The starting design was a nanobody (VHH) of 121 residues, set against a DUF5348 domain-containing protein from Eubacteriales, possibly a single domain of that protein.

Target sequence: MIRKGYLAYNHRYSRYEIVFSTDETYMLHCGDCFSIYDTDSGHYVPTRIEYDTNWYLIGTSLKTGALVKINM

Starting nanobody: QVQLVESGGGLVQAGGSLRLSCAASGFTYDAYVTHWYRQAPGKEREWVAAITSVGGYTHYADSVKGRFTISRDNAKNTVYLQMNSLKPEDTAVYYCNVDLLGEDTEESTYWGQGTQVTVSA

This is the structural model for those sequences.
Amino acid sequence: MIRKGYLAYNHRYSRYEIVFSTDETYMLHCGDCFSIYDTDSGHYVPTRIEYDTNWYLIGTSLKTGALVKINM
Amino acid sequence: QVQLVESGGGLVQAGGSLRLSCAASGFTYDAYVTHWYRQAPGKEREWVAAITSVGGYTHYADSVKGRFTISRDNAKNTVYLQMNSLKPEDTAVYYCNVDLLGEDTEESTYWGQGTQVTVSA
């Protein structure tokens, strides 16, 4: 099932999460794959989240509030 | 049924300001993203700004950063786009768009009919 949410930073756990509703989130872990909406191109692009000193996305910028789609 | 109604467009001289509104009704989702897009004659539609319903995170296209501010009034279920220091290049029809979060379905994205903004030199 493809789910649409947005990226938020969870300060309590120092991790990014995907927010699907006020009651439902998914805490991201290294290696999690999803697509992120690239506002410059107008397309969702595939990426993966990782951590090395800081959280980052492969091949794109990590932005809080960005639209994402994940297959779960 | 979901309805989005834009308002606040008009004619303004360069350097002026306008405030657009997008009033939403007909849905009960608590988590969504509201976008503003614009389309000038003969050009492809371009993304302008976005705000999340939860957390209030904002994003802007590089072309409008520092000049435009997106905000929301949850009590009125309305999103605003404050446009300052307007340029002739900002002339376009402005559309609001809502992406409902959760399951990604054909019925999770909605568009308004648009409001015209014209900036004269």

Residues are numbered sequentially along each chain, without an antibody numbering scheme. The nanobody lay across the target's strands and neighbouring loops. CDR1 met the target's S21, T22 and L67, CDR2 covered its Y6 and the stretch from K63 to G65, and CDR3 ran along its N-terminal strand around K4. The framework residues Y37 and W47 reached the target's Y37 and T39.

All structures here were predicted, and every effect on binding was computed from them rather than measured. Each candidate carried one swap in the binder and was compared with the reference, the best design up to that point.

## Position 55, glutamate

Swapping G to E at position 55, in CDR2, was predicted to be advantageous. The glycine had only grazed the target's Y6. Glutamate packed against that tyrosine and hydrogen-bonded to it through both side chain and backbone. The binder's V54 gave up its own hold on Y6, and its D104 lost a salt bridge to the target's K4, but the fuller engagement of Y6 apparently outweighed these losses. This candidate became the reference.

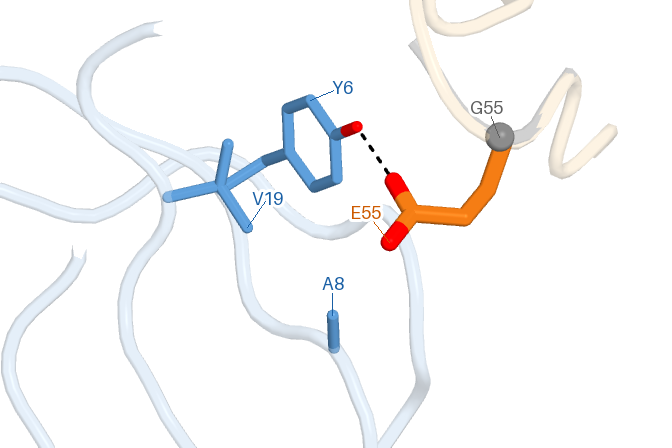
G to E at position 55, with the old side chain in gray, the new one in orange and the target's Y6, A8 and V19 in blue. Here and below, any dashes link polar atoms that lie close in one sampled model; the text counts only contacts that most of the models share.

## Position 57, methionine

The candidate with Y to M at position 57 ranked lower. Methionine touched the same target residues as the CDR2 tyrosine had: Y6, A8, T64 and G65. Around it, however, the binder's E55 lost its packing and side-chain hydrogen bond with Y6, and H59 left the target's K63, although V54 regained contact with Y6. A rigid ring may brace this loop better than a flexible chain does.

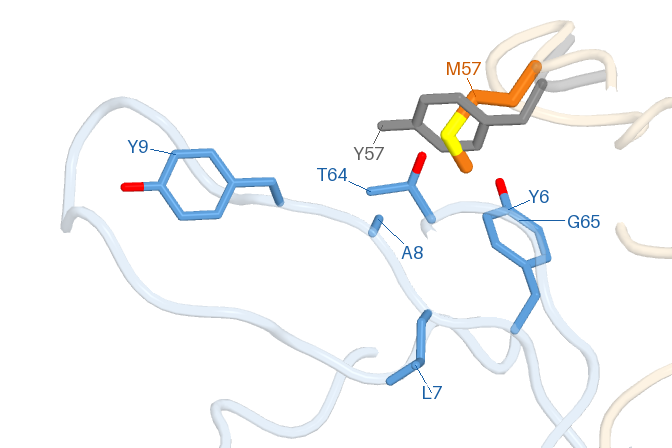
Y to M at position 57, with the target's Y6, L7, A8, Y9, T64 and G65.

## Position 106, aspartate

Changing E to D at position 106 was predicted to be neutral. Neither residue made lasting contact with the target from this part of CDR3, and the shorter side chain kept the same charge. The reference retained glutamate.

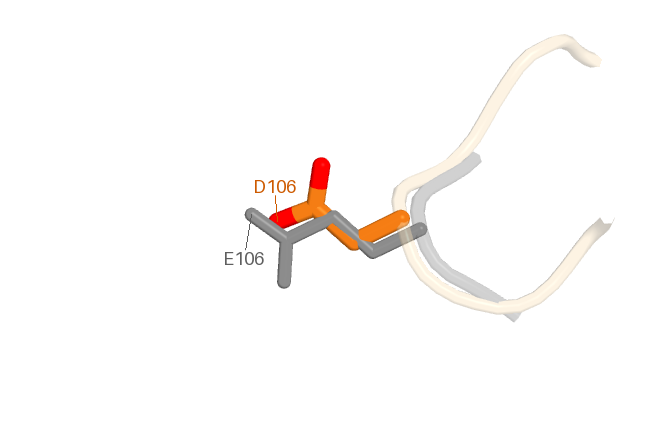
E to D at position 106, with no target residue near enough to draw.

## Position 29, asparagine

Predicted affinity rose with Y to N at position 29, in CDR1. Neither side chain engaged the target steadily, so the contacts do not explain the gain. An effect on the shape of the loop is possible, but unproven. N29 was carried forward alongside E55.

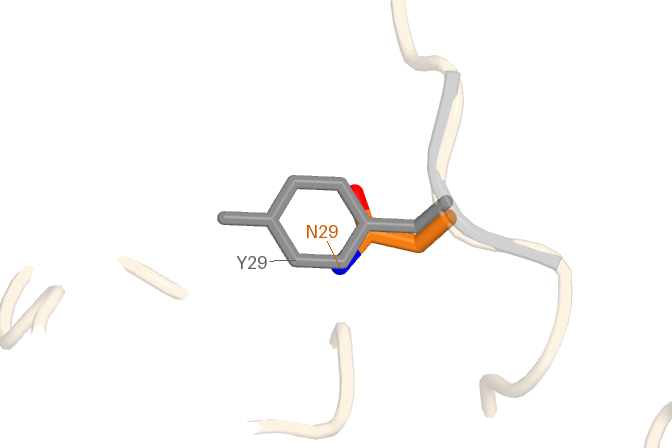
Y to N at position 29, with no target residue within drawing range.

## Position 100, lysine

The swap of L to K at position 100 was predicted to be deleterious. Both residues merely brushed the target's K4 from CDR3, while in CDR1 the binder's D30 lost its hydrogen bond to the backbone of the target's T22. A positive charge near K4 may have been unfavourable, or leucine may have helped support the binder's loops.

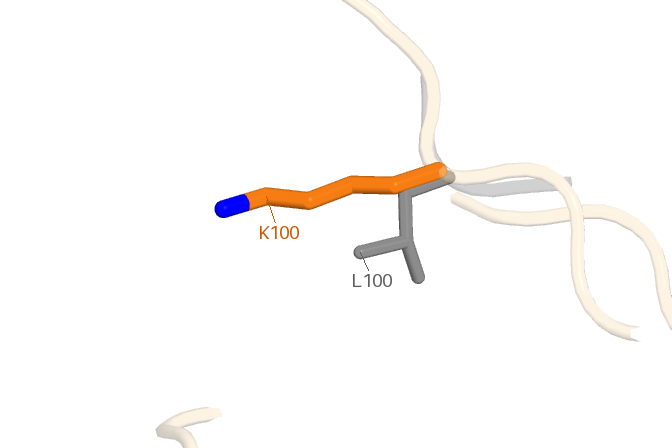
L to K at position 100, with no target residue close enough to appear.

## Position 104, isoleucine

Replacing D with I at position 104 left predicted affinity about the same. In the model of this reference, the CDR3 aspartate had no persistent contact, unlike in the starting design. Isoleucine packed against the target's I2, K4 and K69 and formed a backbone-to-backbone hydrogen bond with I2. These added contacts brought no evident advantage, and aspartate stayed.

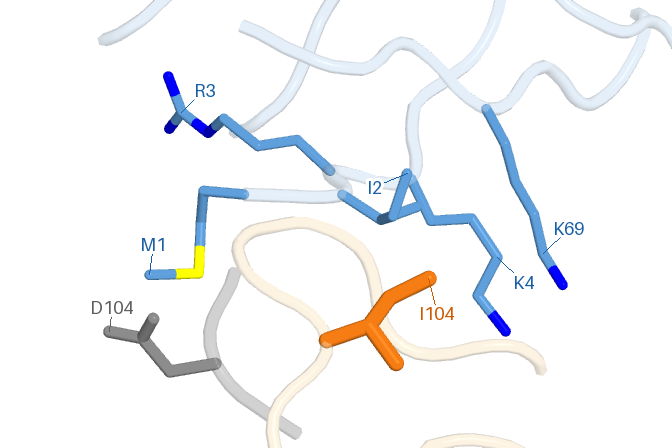
D to I at position 104, with the target's M1, I2, R3, K4 and K69.

## Position 30, tyrosine

With D to Y at position 30, predicted affinity fell sharply. The CDR1 aspartate had rested against the target's T22, hydrogen-bonding to both its side chain and its backbone. Tyrosine kept no stable contact, and new packing of the binder's H59 against the target's T64 and G65 did not compensate. A compact carboxylate can accept hydrogen bonds from neighbouring hydroxyl and amide groups, an arrangement that a bulky ring probably could not reproduce.

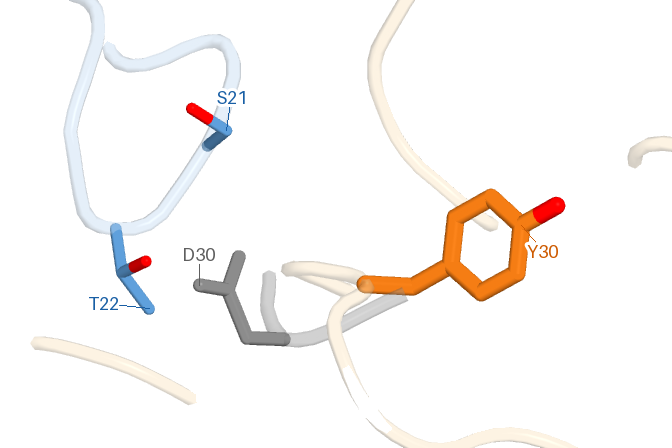
D to Y at position 30, with the target's S21 and T22.

## Position 33, glutamate

V to E at position 33 was predicted to be tolerated. The CDR1 valine had touched the target's Y6 and L67, whereas glutamate kept only L67. Its methylene groups may have supplied enough nonpolar surface to stand in for valine. With no gain, the swap was not kept.

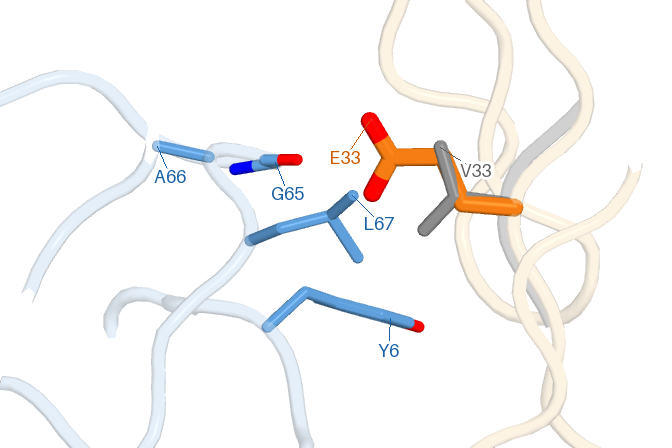
V to E at position 33, with the target's Y6, G65, A66 and L67.

## Position 103, glutamine

The candidate carrying E to Q at position 103 ranked level with the reference and was set aside. Glutamate had leaned on the target's M1, while glutamine made only glancing contact with its K4. Neither the charge nor the contact with the target's first residue seemed to matter much at this point in CDR3.

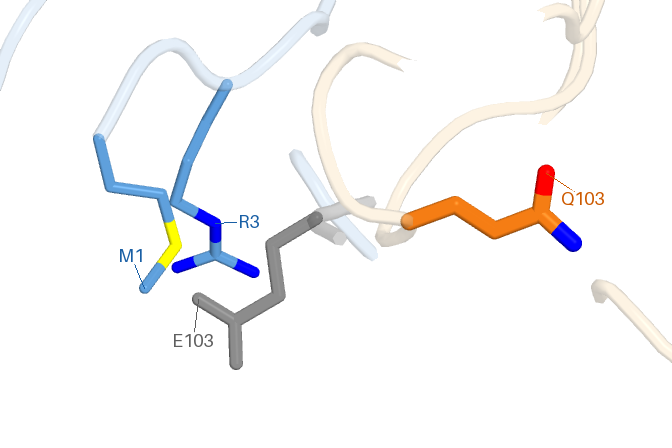
E to Q at position 103, with the target's M1 and R3.

## Position 52, isoleucine

Predicted affinity was lower after swapping T to I at position 52, in CDR2. Isoleucine preserved threonine's packing against the target's Y6 and G65 and also reached L67. Elsewhere, the binder's H59 gained a hydrogen bond to the G65 backbone and its D104 a salt bridge to K4. Yet the binder's A31 and V33 parted from the target's S21 and Y6, respectively, and the hydrogen bond between the two chains' Y37 residues disappeared. The larger side chain may have nudged the binder out of its close fit.

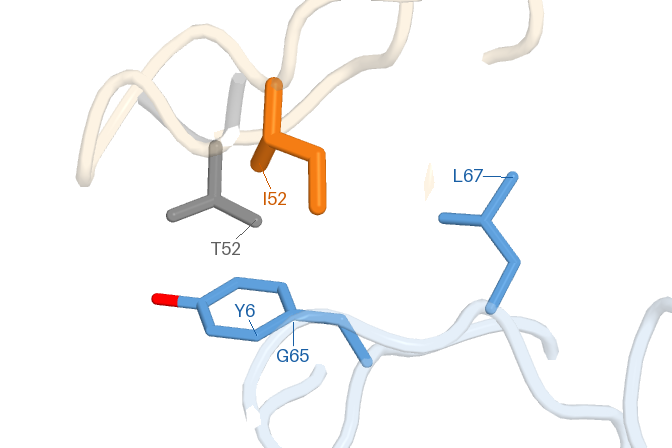
T to I at position 52, with the target's Y6, G65 and L67.

## Position 99, glycine

D to G at position 99 was predicted to be severely damaging. The CDR3 aspartate had formed a salt bridge with the target's K4 and packed against its L67. With glycine, the complex could not be modelled reliably, so no new contacts could be read. The swap removed charge and packing while making the backbone more flexible, and this candidate alone could not separate those effects.

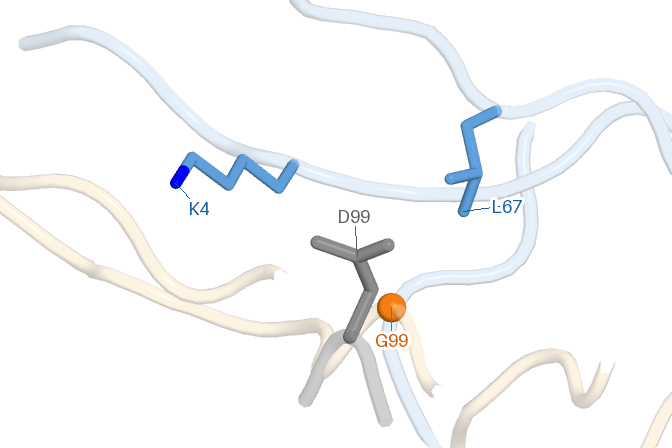
D to G at position 99, with the target's K4 and L67.

## Position 31, tyrosine

Changing A to Y at position 31 produced a candidate that ranked far lower. The CDR1 alanine had sat directly against the target's S21, and no trustworthy binding arrangement emerged for tyrosine. A plausible inference is that a space suited to a methyl group could not hold an aromatic ring.

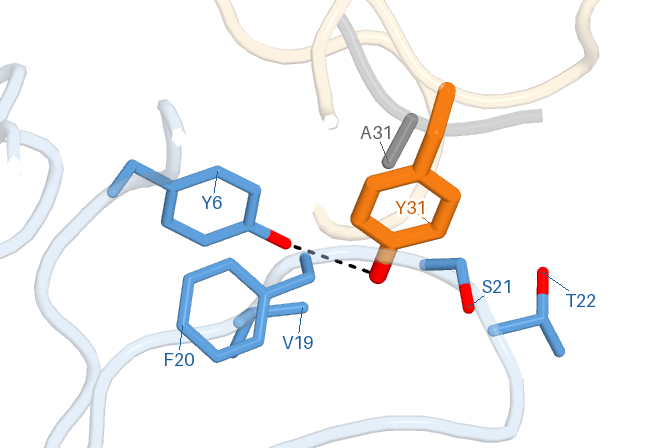
A to Y at position 31, with the target's Y6, V19, F20, S21 and T22.

## Position 99, tyrosine

Predicted affinity fell steeply with D to Y at position 99. Tyrosine packed against the target's K4 and L67 and hydrogen-bonded to its Y44, but could not form aspartate's salt bridge. The binder also lost the packing of V33 against the target's Y6, the hydrogen bond from T109 to the target's K4, and the link between the two Y37 residues. Such scattered losses suggest that the ring disturbed how the surfaces met.

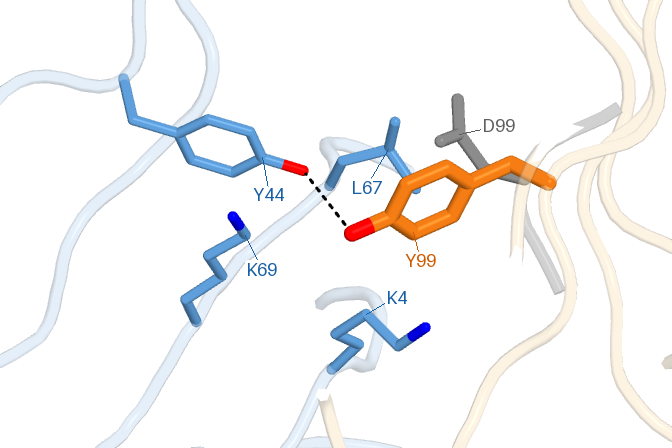
D to Y at position 99, with the target's K4, Y44, L67 and K69.

## Position 55, proline

E to P at position 55 was predicted to be damaging. Proline still packed against the target's Y6, but it has neither a backbone NH nor a polar side chain, and glutamate's hydrogen bonds to Y6 were lost. The binder's V54 resumed its backbone bond to Y6, while E103 left the target's M1. The swap also removed a negative charge close to the target's E17, but any relief was apparently worth less than the hydrogen bonds.

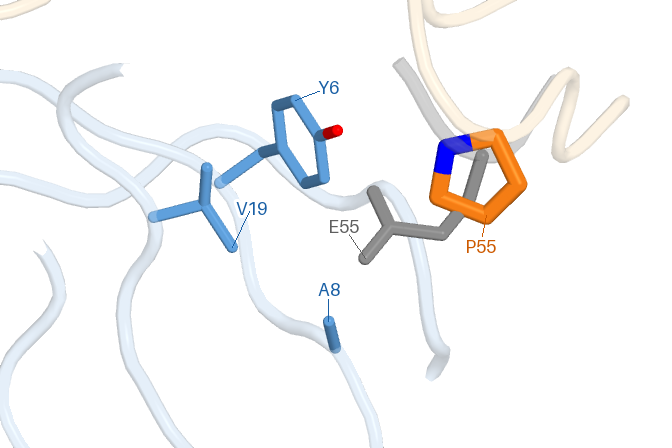
E to P at position 55, with the target's Y6, A8 and V19.

## Position 55, aspartate

The swap of E to D at position 55 was predicted to be beneficial. Aspartate retained the packing and the backbone and side-chain hydrogen bonds with the target's Y6. Being shorter, it no longer placed its charge close to the target's E17, which probably eased repulsion. This candidate, with N29 and D55, became the reference.

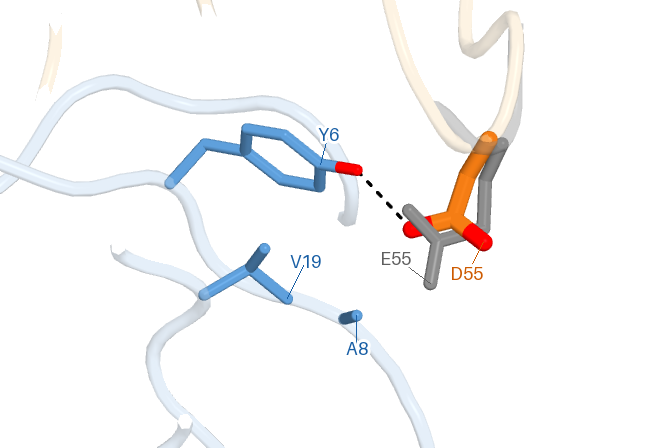
E to D at position 55, with the target's Y6, A8 and V19.

## Position 55, glycine

With D to G at position 55, restoring the original residue, predicted affinity was much lower. Glycine scarcely reached the target's Y6, and aspartate's packing and hydrogen bonds vanished. The binder's V33 also lost touch with Y6. As with proline, the backbone of V54 took up a hydrogen bond to that tyrosine, but it seemed a poor substitute.

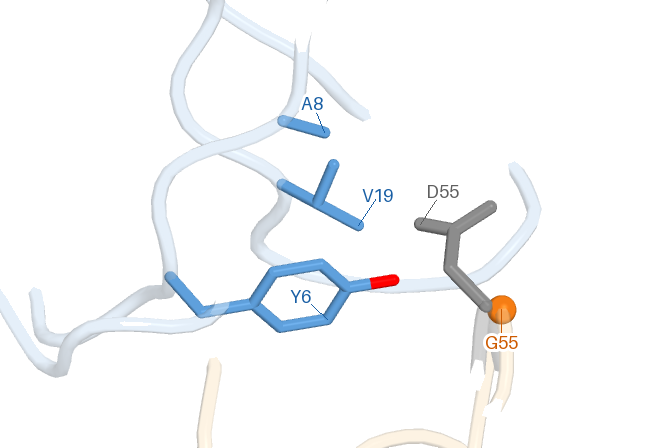
D to G at position 55, with the target's Y6, A8 and V19.

## Position 99, serine

D to S at position 99 was predicted to be neutral, and aspartate was retained. Serine lost contact with the target's K4, including the salt bridge, but stayed against L67, while the binder's H35 gained packing against the target's Y37. The salt bridge therefore appeared dispensable. Taken with glycine and tyrosine, this result suggests that the position needed a small side chain more than a charge.

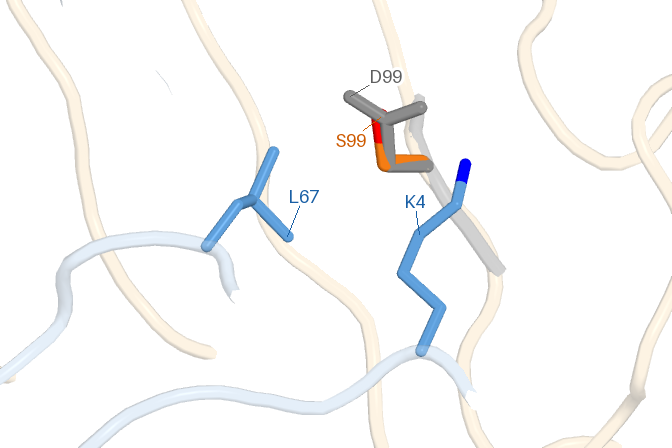
D to S at position 99, with the target's K4 and L67.

## Position 30, asparagine

The candidate with D to N at position 30 ranked lower. Although nearly the same size as aspartate, asparagine maintained neither the hydrogen bonds nor the packing with the target's T22. Bulk alone therefore seems insufficient to explain the earlier tyrosine result, and the carboxylate, with its charge and paired acceptor oxygens, probably mattered.

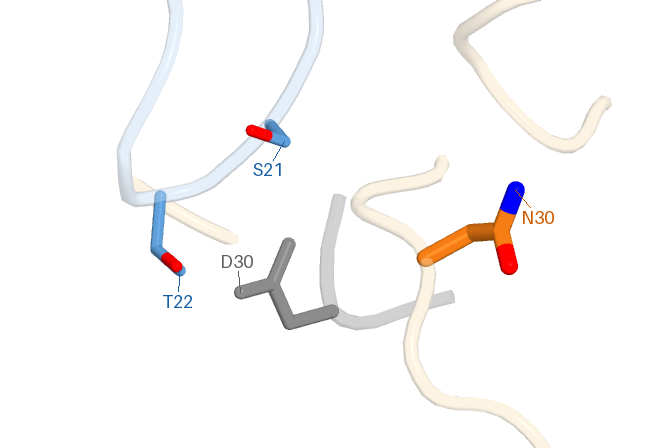
D to N at position 30, with the target's S21 and T22.

## The final design and the target's preferences

The best design overall differed from the start by Y to N at position 29 and G to D at position 55. It ranked far higher than the starting nanobody, and its interface was predicted with confidence.

Final nanobody: QVQLVESGGGLVQAGGSLRLSCAASGFTNDAYVTHWYRQAPGKEREWVAAITSVDGYTHYADSVKGRFTISRDNAKNTVYLQMNSLKPEDTAVYYCNVDLLGEDTEESTYWGQGTQVTVSA

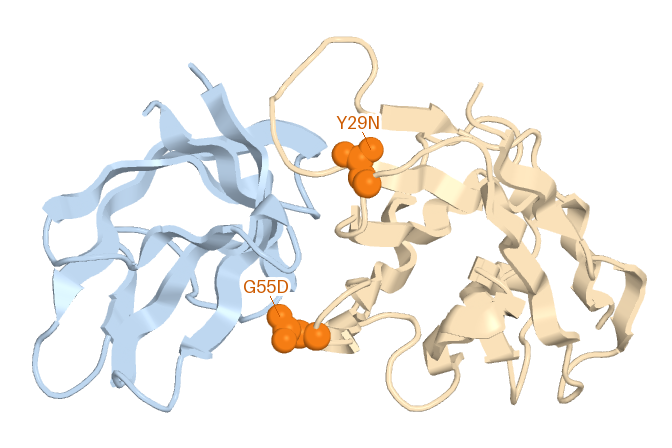
The whole final complex, with the target in pale blue, the binder in pale orange and the side chains that differ from the start as orange spheres.

The predictions favoured a binder that surrounds the target's Y6. At position 55 this meant a short acidic side chain that hydrogen-bonds to Y6 while staying clear of the target's E17, with tyrosine at 57 and threonine at 52 packing alongside. At the target's S21 and T22, they favoured a small residue at binder position 31 and aspartate at 30. Asparagine was preferred to tyrosine at 29, for reasons the contacts did not reveal.

In CDR3, position 99 suited a small polar side chain, aspartate or serine, against the target's L67. The binder's L101 packed against the target's K4, G5, Y6 and F20, and its G102 paired with the K4 backbone, though neither was varied. Positions 33, 103, 104 and 106 each tolerated the swap tried there.

The models argued against tyrosine at 30, 31 or 99, glycine at 55 or 99, and proline at 55. They also disfavoured asparagine at 30, isoleucine at 52, methionine at 57 and lysine at 100. Overall, they favoured compact, well-placed polar groups over larger side chains that gained local contacts while unsettling the rest of the interface.